# Tuning a nanobody against a bacterial DUF1902 protein

The target is a bacterial DUF1902 domain-containing protein, possibly just one domain of it: MGKKAEIRLDILIKKEEDYFLAHCLQFDIVTTADTLEEVRKDIINLCRAHIEFSHEHDNLDYLFSPAPKEVWAEYLAMSKKEDCDVENTSFNDSPRMNPFTAQEVYCYA

The starting binder is a 125-residue nanobody: DVQLVESGGGLVNPGGSLRLSCAASGRTFSDYSYGWFRQAPGKEREFVVAINRNGRTLDAVSLEGRFTISRDNAKNTVYLQINSLRPEDTAVYYCASRQEFYGALYRGSRQADYWGQGTLVTVSS

Structure prediction before any mutation:
């Protein structure tokens, strides 16, 4: 079995008034949760499911749908702040789907 | 095989308000994320606002919070409240849906599985 190419994801995480929001920039997919731990888990599971679905249907045009340039600009600005965390994680769940990495950026208020 | 039907469009004065409805039929309303998009004459369809099955929402920042989405699972209906209407809000408004996983809110028009036929909102100048 040949390996699939690695997908690199950028994820912006923000604390809203009473919840957390995670935005995957390559897929333009957003999710929310009550805690940071939950939103990190949910966005990764969502990205995994999205990759799996695209692979099952052999439709790369469906897979990538980049977020608007304003979101990318916000992500880059937050990644440069000293009080923001940048975390990198790798996922290689199955030979039947692409492995992927996620760079998550979160700024404490 | 989800069907979406928008209603409530019409002619309104600047500064007024309007509420649009999107009636969903077919399977399992509660498993879907919903959103509103709009298309002004000569422009590309743009994202307005979305809601997931847990009631969390995401709106386009450029619309300054004037657009509010809600859902009524008992009536299989999604609503769009539009306040402080401006002539530039004139557009055909479309309801869209996609099966939701992990609380997803989908902002991209190419990510939608189902579309309504649209309802026209005209704001007089």
């Amino acid at each position: 079995m040949g390996k699939k190419a690695e997908i690199r994801l950028d994820i912006l995480i923000k604390k809203e008034e009473d919840y957390f929001l995670a935005h995957c920039l390559q897929f333009d997919i957003v999710t929310t949760a009550d805690t940071l731990e939950e939103v990190r888990k949910d966005i990764i599971n969502l990205c995994r499911a999205h990759i799996e679905f695209s692979h099952e249907h052999d439709n790369l045009d469906y897979l990538f749908s980049p977020a608007p340039k304003e979101v990318w600009a916000e992500y880059l600005a937050m990644s440069k702040k000293e009080d923001c965390d940048v975390e990198n994680t790798s996922f290689n769940d199955s030979p039947r789907m692409n492995p992927f990495t996620a760079q998550e950026v979160y700024c404490y208020a | 095989d989800v069907q979406l039907v928008e209603s409530g469009g019409g002619l309104v004065n600047p500064g007024g308000s309007l509420r649009l409805s999107c009636a969903a039929s077919g399977r399992t309303f509660s498993d879907y994320s919903y959103g509103w998009f709009r298309q002004a004459p000569g422009k590309e369809r743009e994202f307005v606002v979305a809601i997931n099955r847990n009631g969390r929402t995401l709106d386009a920042v450029s619309l300054e919070g004037r657009f509010t989405i809600s859902r009524d699972n008992a009536k299989n209906t999604v609503y769009l409240q539009i306040n402080s209407l401006r002539p530039e809000d004139t557009a055909v408004y479309y309801c869209a849906s996609r099966q939701e996983f992990y609380g997803a809110l989908y902002r991209g028009s190419r990510q939608a599985d189902y579309w309504g036929q649209g309802t026209l909102v005209t704001v007089s100048s």

The site centers on the target's strand from D28 to A33, with helical residues including D42, L46 and Y62 nearby. The nanobody reaches it through CDR2 and CDR3. Numbering is sequential along each chain, with no antibody scheme.

All structures and binding effects here are computed, not measured. Each step mutates the parent, the best design so far.

## 1. L105K

The binder's L105, in CDR3, rests against target V30, and their backbones share a hydrogen bond. What does L105K do to the interaction?

It is predicted to loosen it drastically, leaving no reliable pose. Lysine could keep the backbone bond, so the likely problem is putting a charge against a greasy valine.

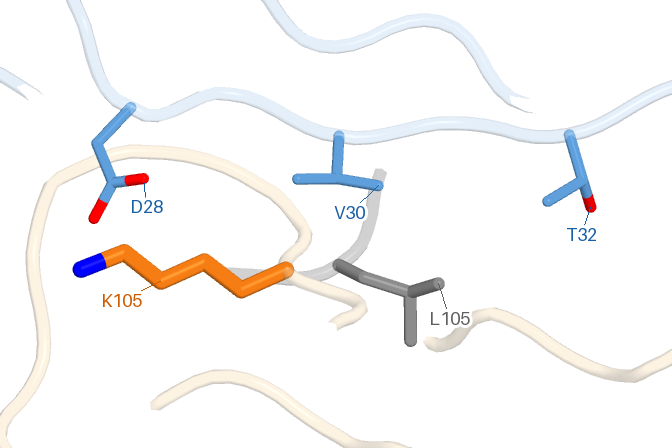
L105K beside target D28, V30 and T32, with the old side chain gray, the new one orange and target residues blue. Throughout, dashed lines are the polar contacts of just the one model drawn; the text follows the consensus of the predictions, so the two can differ.

## 2. G108N+Q111L

In CDR3, G108 grazes target D28, while Q111 hydrogen-bonds to the backbone of target F27. Does binding go up, down or stay flat?

Up, by prediction, and this becomes the parent. N108 now meets target S65, L111 lies against target H50, and the binder's R110 reaches target Y62. Broader contact may outweigh the lost hydrogen bond and some lost packing elsewhere, though neither mutation can be credited alone.

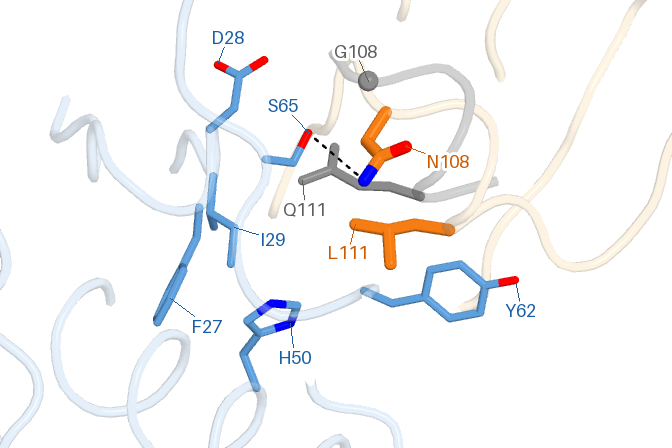
G108N+Q111L among target F27, D28, I29, H50, Y62 and S65.

## 3. R56V+R107K

R56, in CDR2, touches target Y19 and hydrogen-bonds to T32. R107, in CDR3, forms a salt bridge with target D28 and leans on P68. Is this pair bad news?

Yes, predicted binding suffers badly, and no convincing complex emerges. Valine cannot make arginine's side-chain hydrogen bond, and lysine keeps the charge but loses the flat guanidinium group. Either could be responsible.

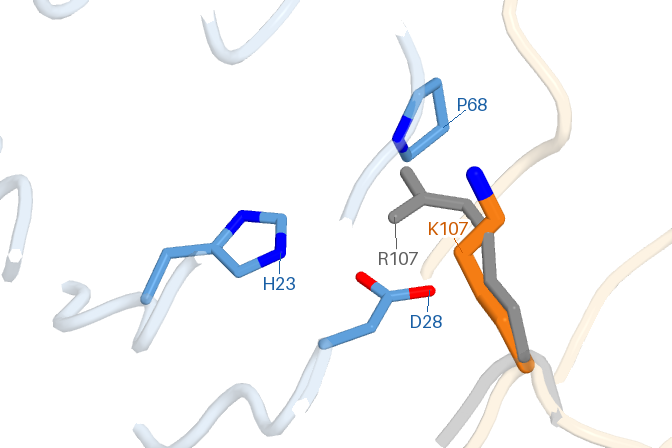
R107K overlaid on the parent's pose, near target H23, D28 and P68.

## 4. R107Y

This time only R107, the partner of target D28 and P68, changes. How does the interaction respond?

It loosens sharply in the model, with no dependable pose. Tyrosine cannot form a salt bridge, which suggests that pairing with the target's aspartate matters.

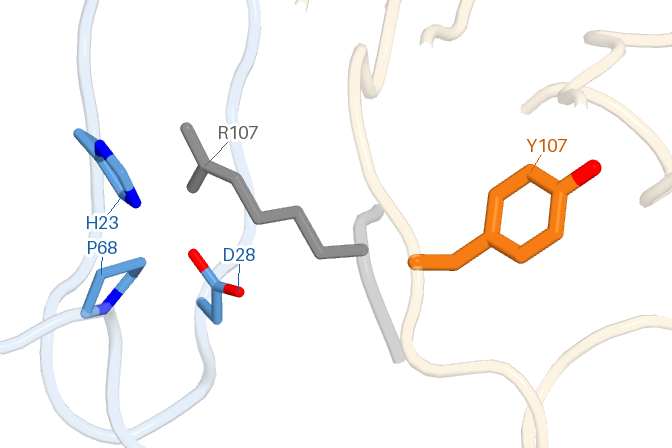
R107Y overlaid on the parent's pose, near target H23, D28 and P68.

## 5. L105I+R107W

L105 holds the backbone bond to target V30, and R107 the salt bridge to target D28. Up, down or flat?

Far down, the prediction says, and the pose is uncertain. Losing the charge at 107 could be enough, so we learn little about isoleucine at 105.

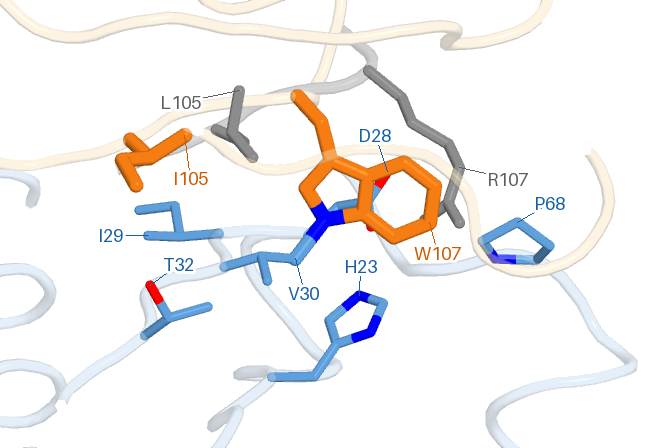
L105I+R107W near target D28, V30 and P68.

## 6. G103F+Y106D

In CDR3, G103 just brushes target V30 and T31, while Y106 sits against target I29. Does this spell trouble?

Yes, expected binding plunges, with no trustworthy pose. Phenylalanine may crowd the target's strand, and aspartate brings a charge toward hydrophobic I29 and acidic D28. Their effects cannot be separated.

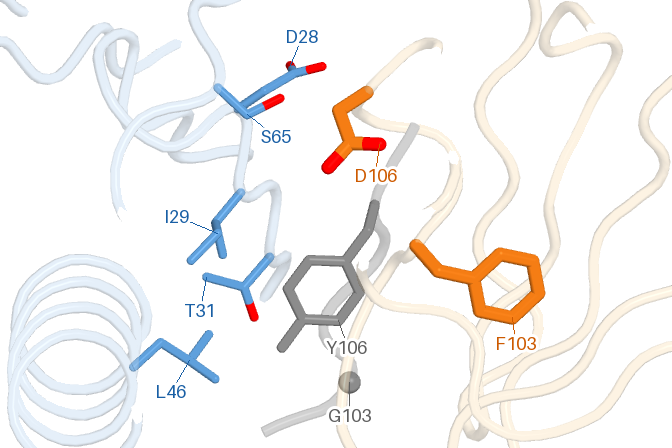
G103F+Y106D overlaid on the parent's pose, near target D28, I29 and T31.

## 7. Y106F+N108G

Y106 contacts target I29, and N108 contacts target S65. What happens when one loses its hydroxyl and the other returns to glycine?

The modelled interaction loosens. F106 finds no lasting partner, and G108 only skims target D28. The binder's R56 gains a salt bridge to target D34, and G103 a backbone bond to target T31, but these apparently do not compensate.

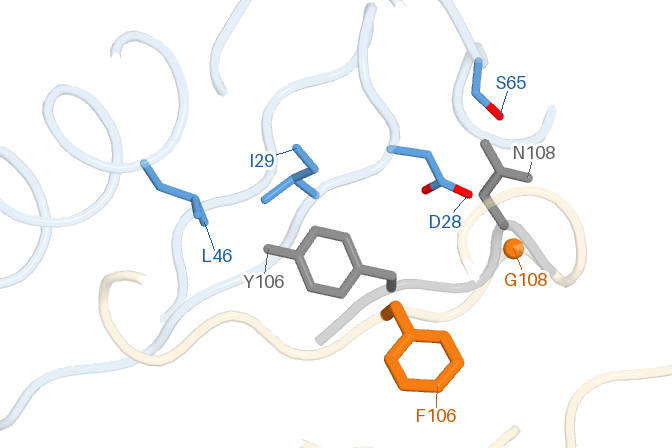
Y106F+N108G near target D28, I29, L46 and S65.

## 8. Y106W

Tryptophan replaces the tyrosine that rests on target I29. Which way does binding move?

Down, as computed. W106 makes no stable contact, and the binder's V61 leaves target E70, although R56 again pairs with target D34. The larger ring may fit poorly, but the contacts do not settle the cause.

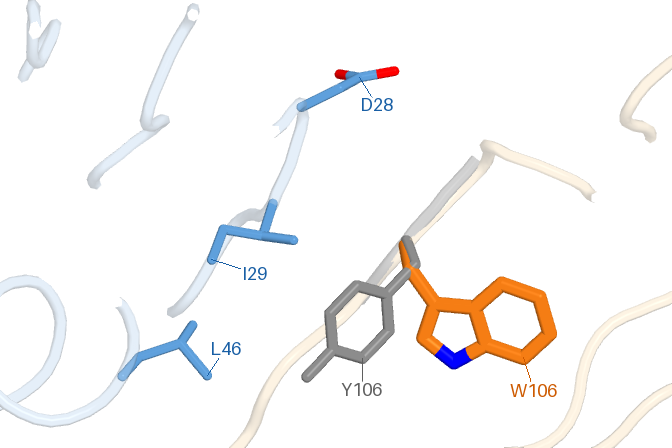
Y106W near target D28, I29 and L46.

## 9. G103A+Y106W

Now the same swap beside target I29 comes with a methyl group at G103, which skims target V30 and T31. Is that bad for binding?

Yes, predicted binding collapses, and no clear pose remains. Y106W alone costs less and keeps a pose, which implicates alanine. Position 103 probably has little room or needs glycine's backbone freedom.

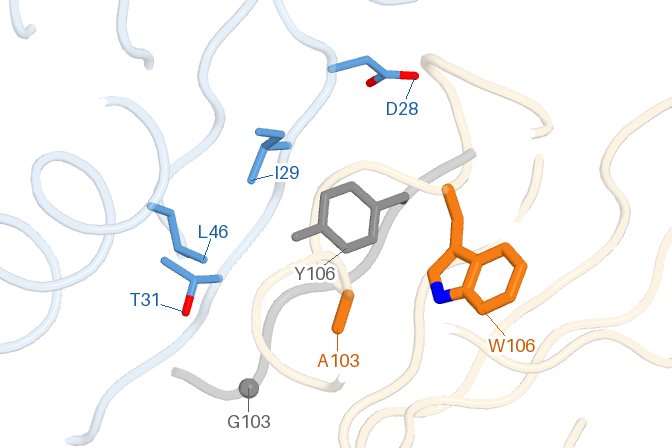
G103A+Y106W overlaid on the parent's pose, near target I29, T31 and L46.

## 10. G103L+R110P

G103 lies close to the target's strand, and R110, also in CDR3, rests on target Y62. What do these mutations do to the interaction?

They are predicted to loosen it greatly, with no credible pose. Leucine fits the pattern of trouble at 103, though proline could also distort the loop.

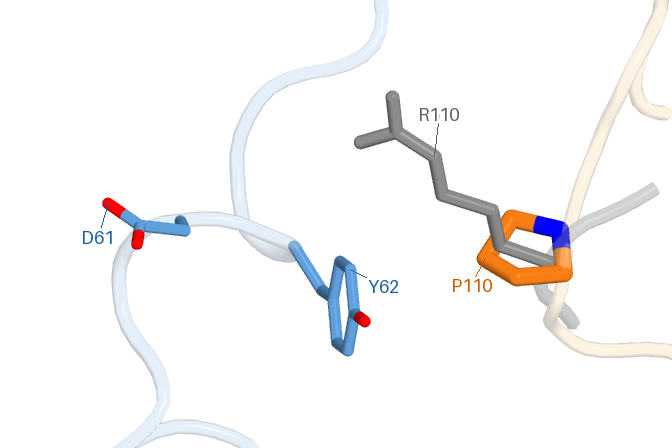
R110P overlaid on the parent's pose, near target D61 and Y62.

## 11. R56S+Y102I

R56 engages target Y19 and T32. Y102, in CDR3, bonds through its backbone to target T31 and lies across D42, N45 and L46. Up, down or flat?

Steeply down in the model, without a reliable pose. Serine has little of arginine's reach, and isoleucine branches close to a bonded backbone. Both may contribute.

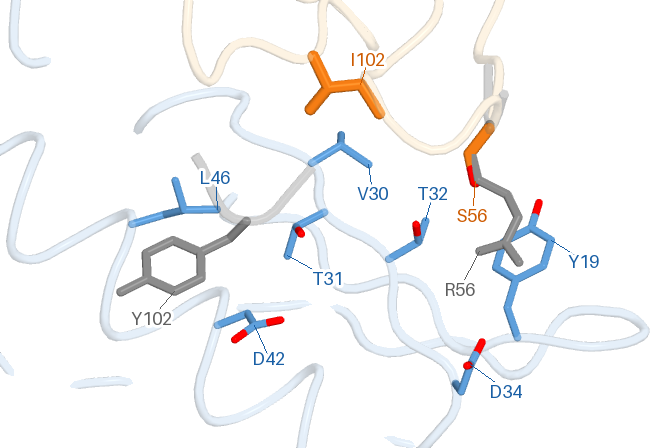
R56S+Y102I overlaid on the parent's pose, near target Y19, T31, T32, D42 and L46.

## 12. N54K

N54, in CDR2, has no consistent contact with the target. Is lysine bad news here?

No, predicted binding rises, and N54K joins the parent. K54 has no consistent contact either, so the contacts do not explain the gain. Longer-range attraction to acidic target residues is one possibility.

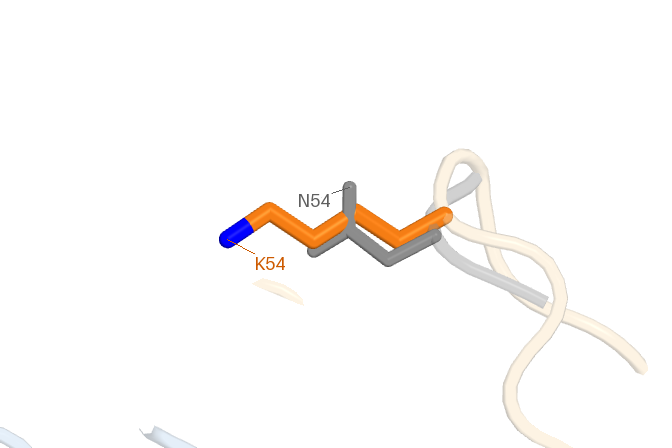
N54K, with no target residue near enough to draw.

## 13. R107Y+N108G

R107 still pairs with target D28 and touches P68, while N108 now hydrogen-bonds to target S65. How does the interaction fare?

It loosens in the prediction, though a pose survives. Y107 lies on target L46, and G108 hardly reaches target D28. CDR2 gains contacts, including a salt bridge from K54 to target D34, but these seem insufficient to replace what CDR3 loses.

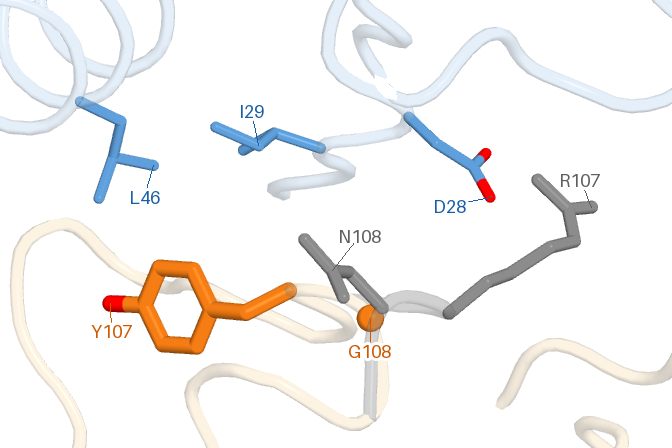
R107Y+N108G near target D28, I29 and L46, with the parent overlaid on the new pose.

## 14. Y106L+S109E

Y106 sits on target I29, while S109, also in CDR3, has no regular partner. Does binding rise, fall or hold?

It is predicted to rise greatly, making this the parent. Neither new side chain keeps a steady target contact. In CDR2, however, N52 hydrogen-bonds to target T32, R56 settles against that threonine, and K54 pairs with target D34.

The effect is probably indirect, and neither mutation is tested alone. The same CDR2 contacts appear in step 13, so they cannot be the whole explanation.

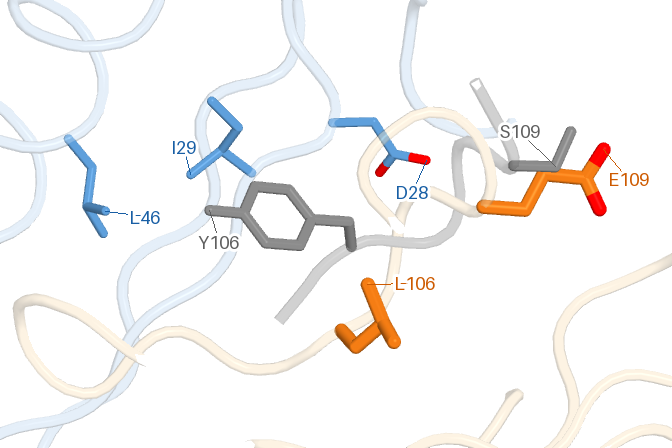
Y106L+S109E near target D28, I29 and L46.

## 15. L58K+Y102I

L58, in CDR2, covers target V30. Y102 bonds to target T31 and spans D42, N45 and L46. Is this pair a problem?

Yes, computed binding suffers. K58 touches target L21 but comes close to target K14, where like charges probably repel. I102 keeps target D42 and L46 but loses N45 and the bond to T31. The binder's K54 also loses its salt bridge.

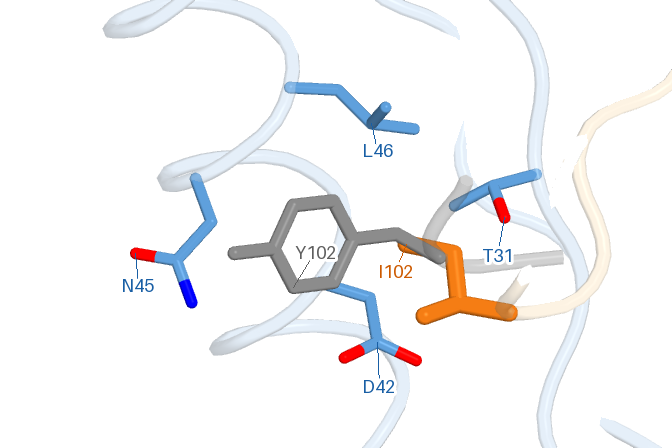
Y102I near target T31, D42, N45 and L46.

## 16. Y102L

Only Y102 changes, at its post between target T31 and the helix carrying D42, N45 and L46. What does leucine do to the interaction?

Nothing notable: the predicted interaction holds, and the parent stays. L102 keeps all those contacts, and the binder's F101 reaches target L46. The aromatic ring and hydroxyl appear dispensable.

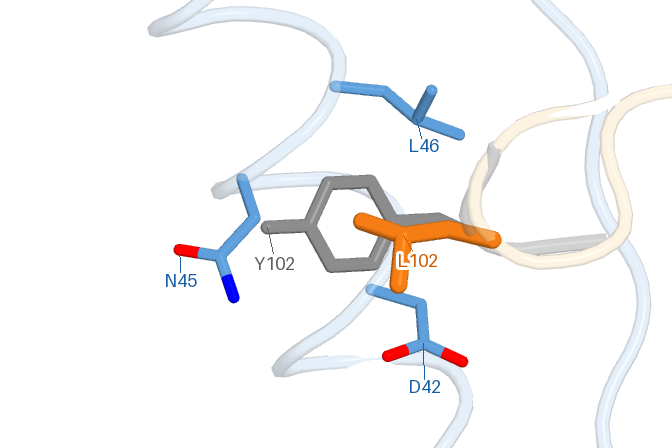
Y102L against target D42, N45 and L46.

## 17. L58Q+L105K

Both leucines press on target V30, and L105 also bonds to its backbone. Up, down or flat?

Far down by prediction, with no dependable pose. Two polar side chains probably suit the valine poorly, although step 1 suggests that L105K could do this alone.

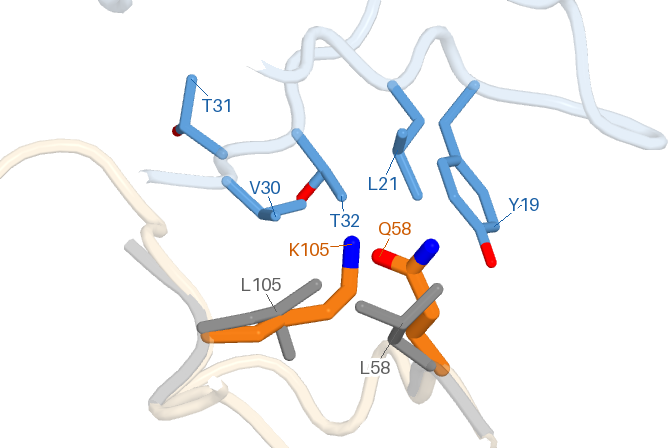
L58Q+L105K overlaid on the parent's pose, near target L21, V30 and T32.

## What this target wants

The best design comes from step 14 and carries N54K+Y106L+G108N+S109E+Q111L. It has a confident modelled interface and is predicted to bind far better than the start.

Its sequence is: DVQLVESGGGLVNPGGSLRLSCAASGRTFSDYSYGWFRQAPGKEREFVVAINRKGRTLDAVSLEGRFTISRDNAKNTVYLQINSLRPEDTAVYYCASRQEFYGALLRNERLADYWGQGTLVTVSS

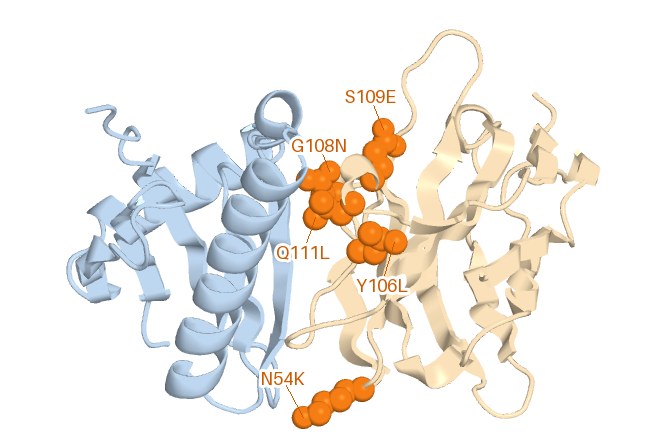
The final complex, with the target pale blue, the binder pale orange and side chains changed from the start as orange spheres.

The predictions favor a CDR3 that hugs the target's strand, with backbone bonds from 102 and 103 to target T31 and from 105 to target V30. They favor glycine at 103, leucines at 58 and 105 around that valine, and tyrosine or leucine at 102 against the target's helix.

Around this core, they favor positive charges facing target acids: R107 at D28, and K54 and R56 at D34. The binder's N108 ends up bonded to the backbone of target F27, with R110 on target Y62 and L111 on target I29. L106 and E109 are favored as a pair despite lacking steady contacts.

The predictions argue against enlarging 103, putting lysine at 105, giving up R107, or replacing the tyrosine at 106 with tryptophan. Shortening R56 and placing a positive charge near target K14 also look unfavorable, though both appear only alongside other mutations.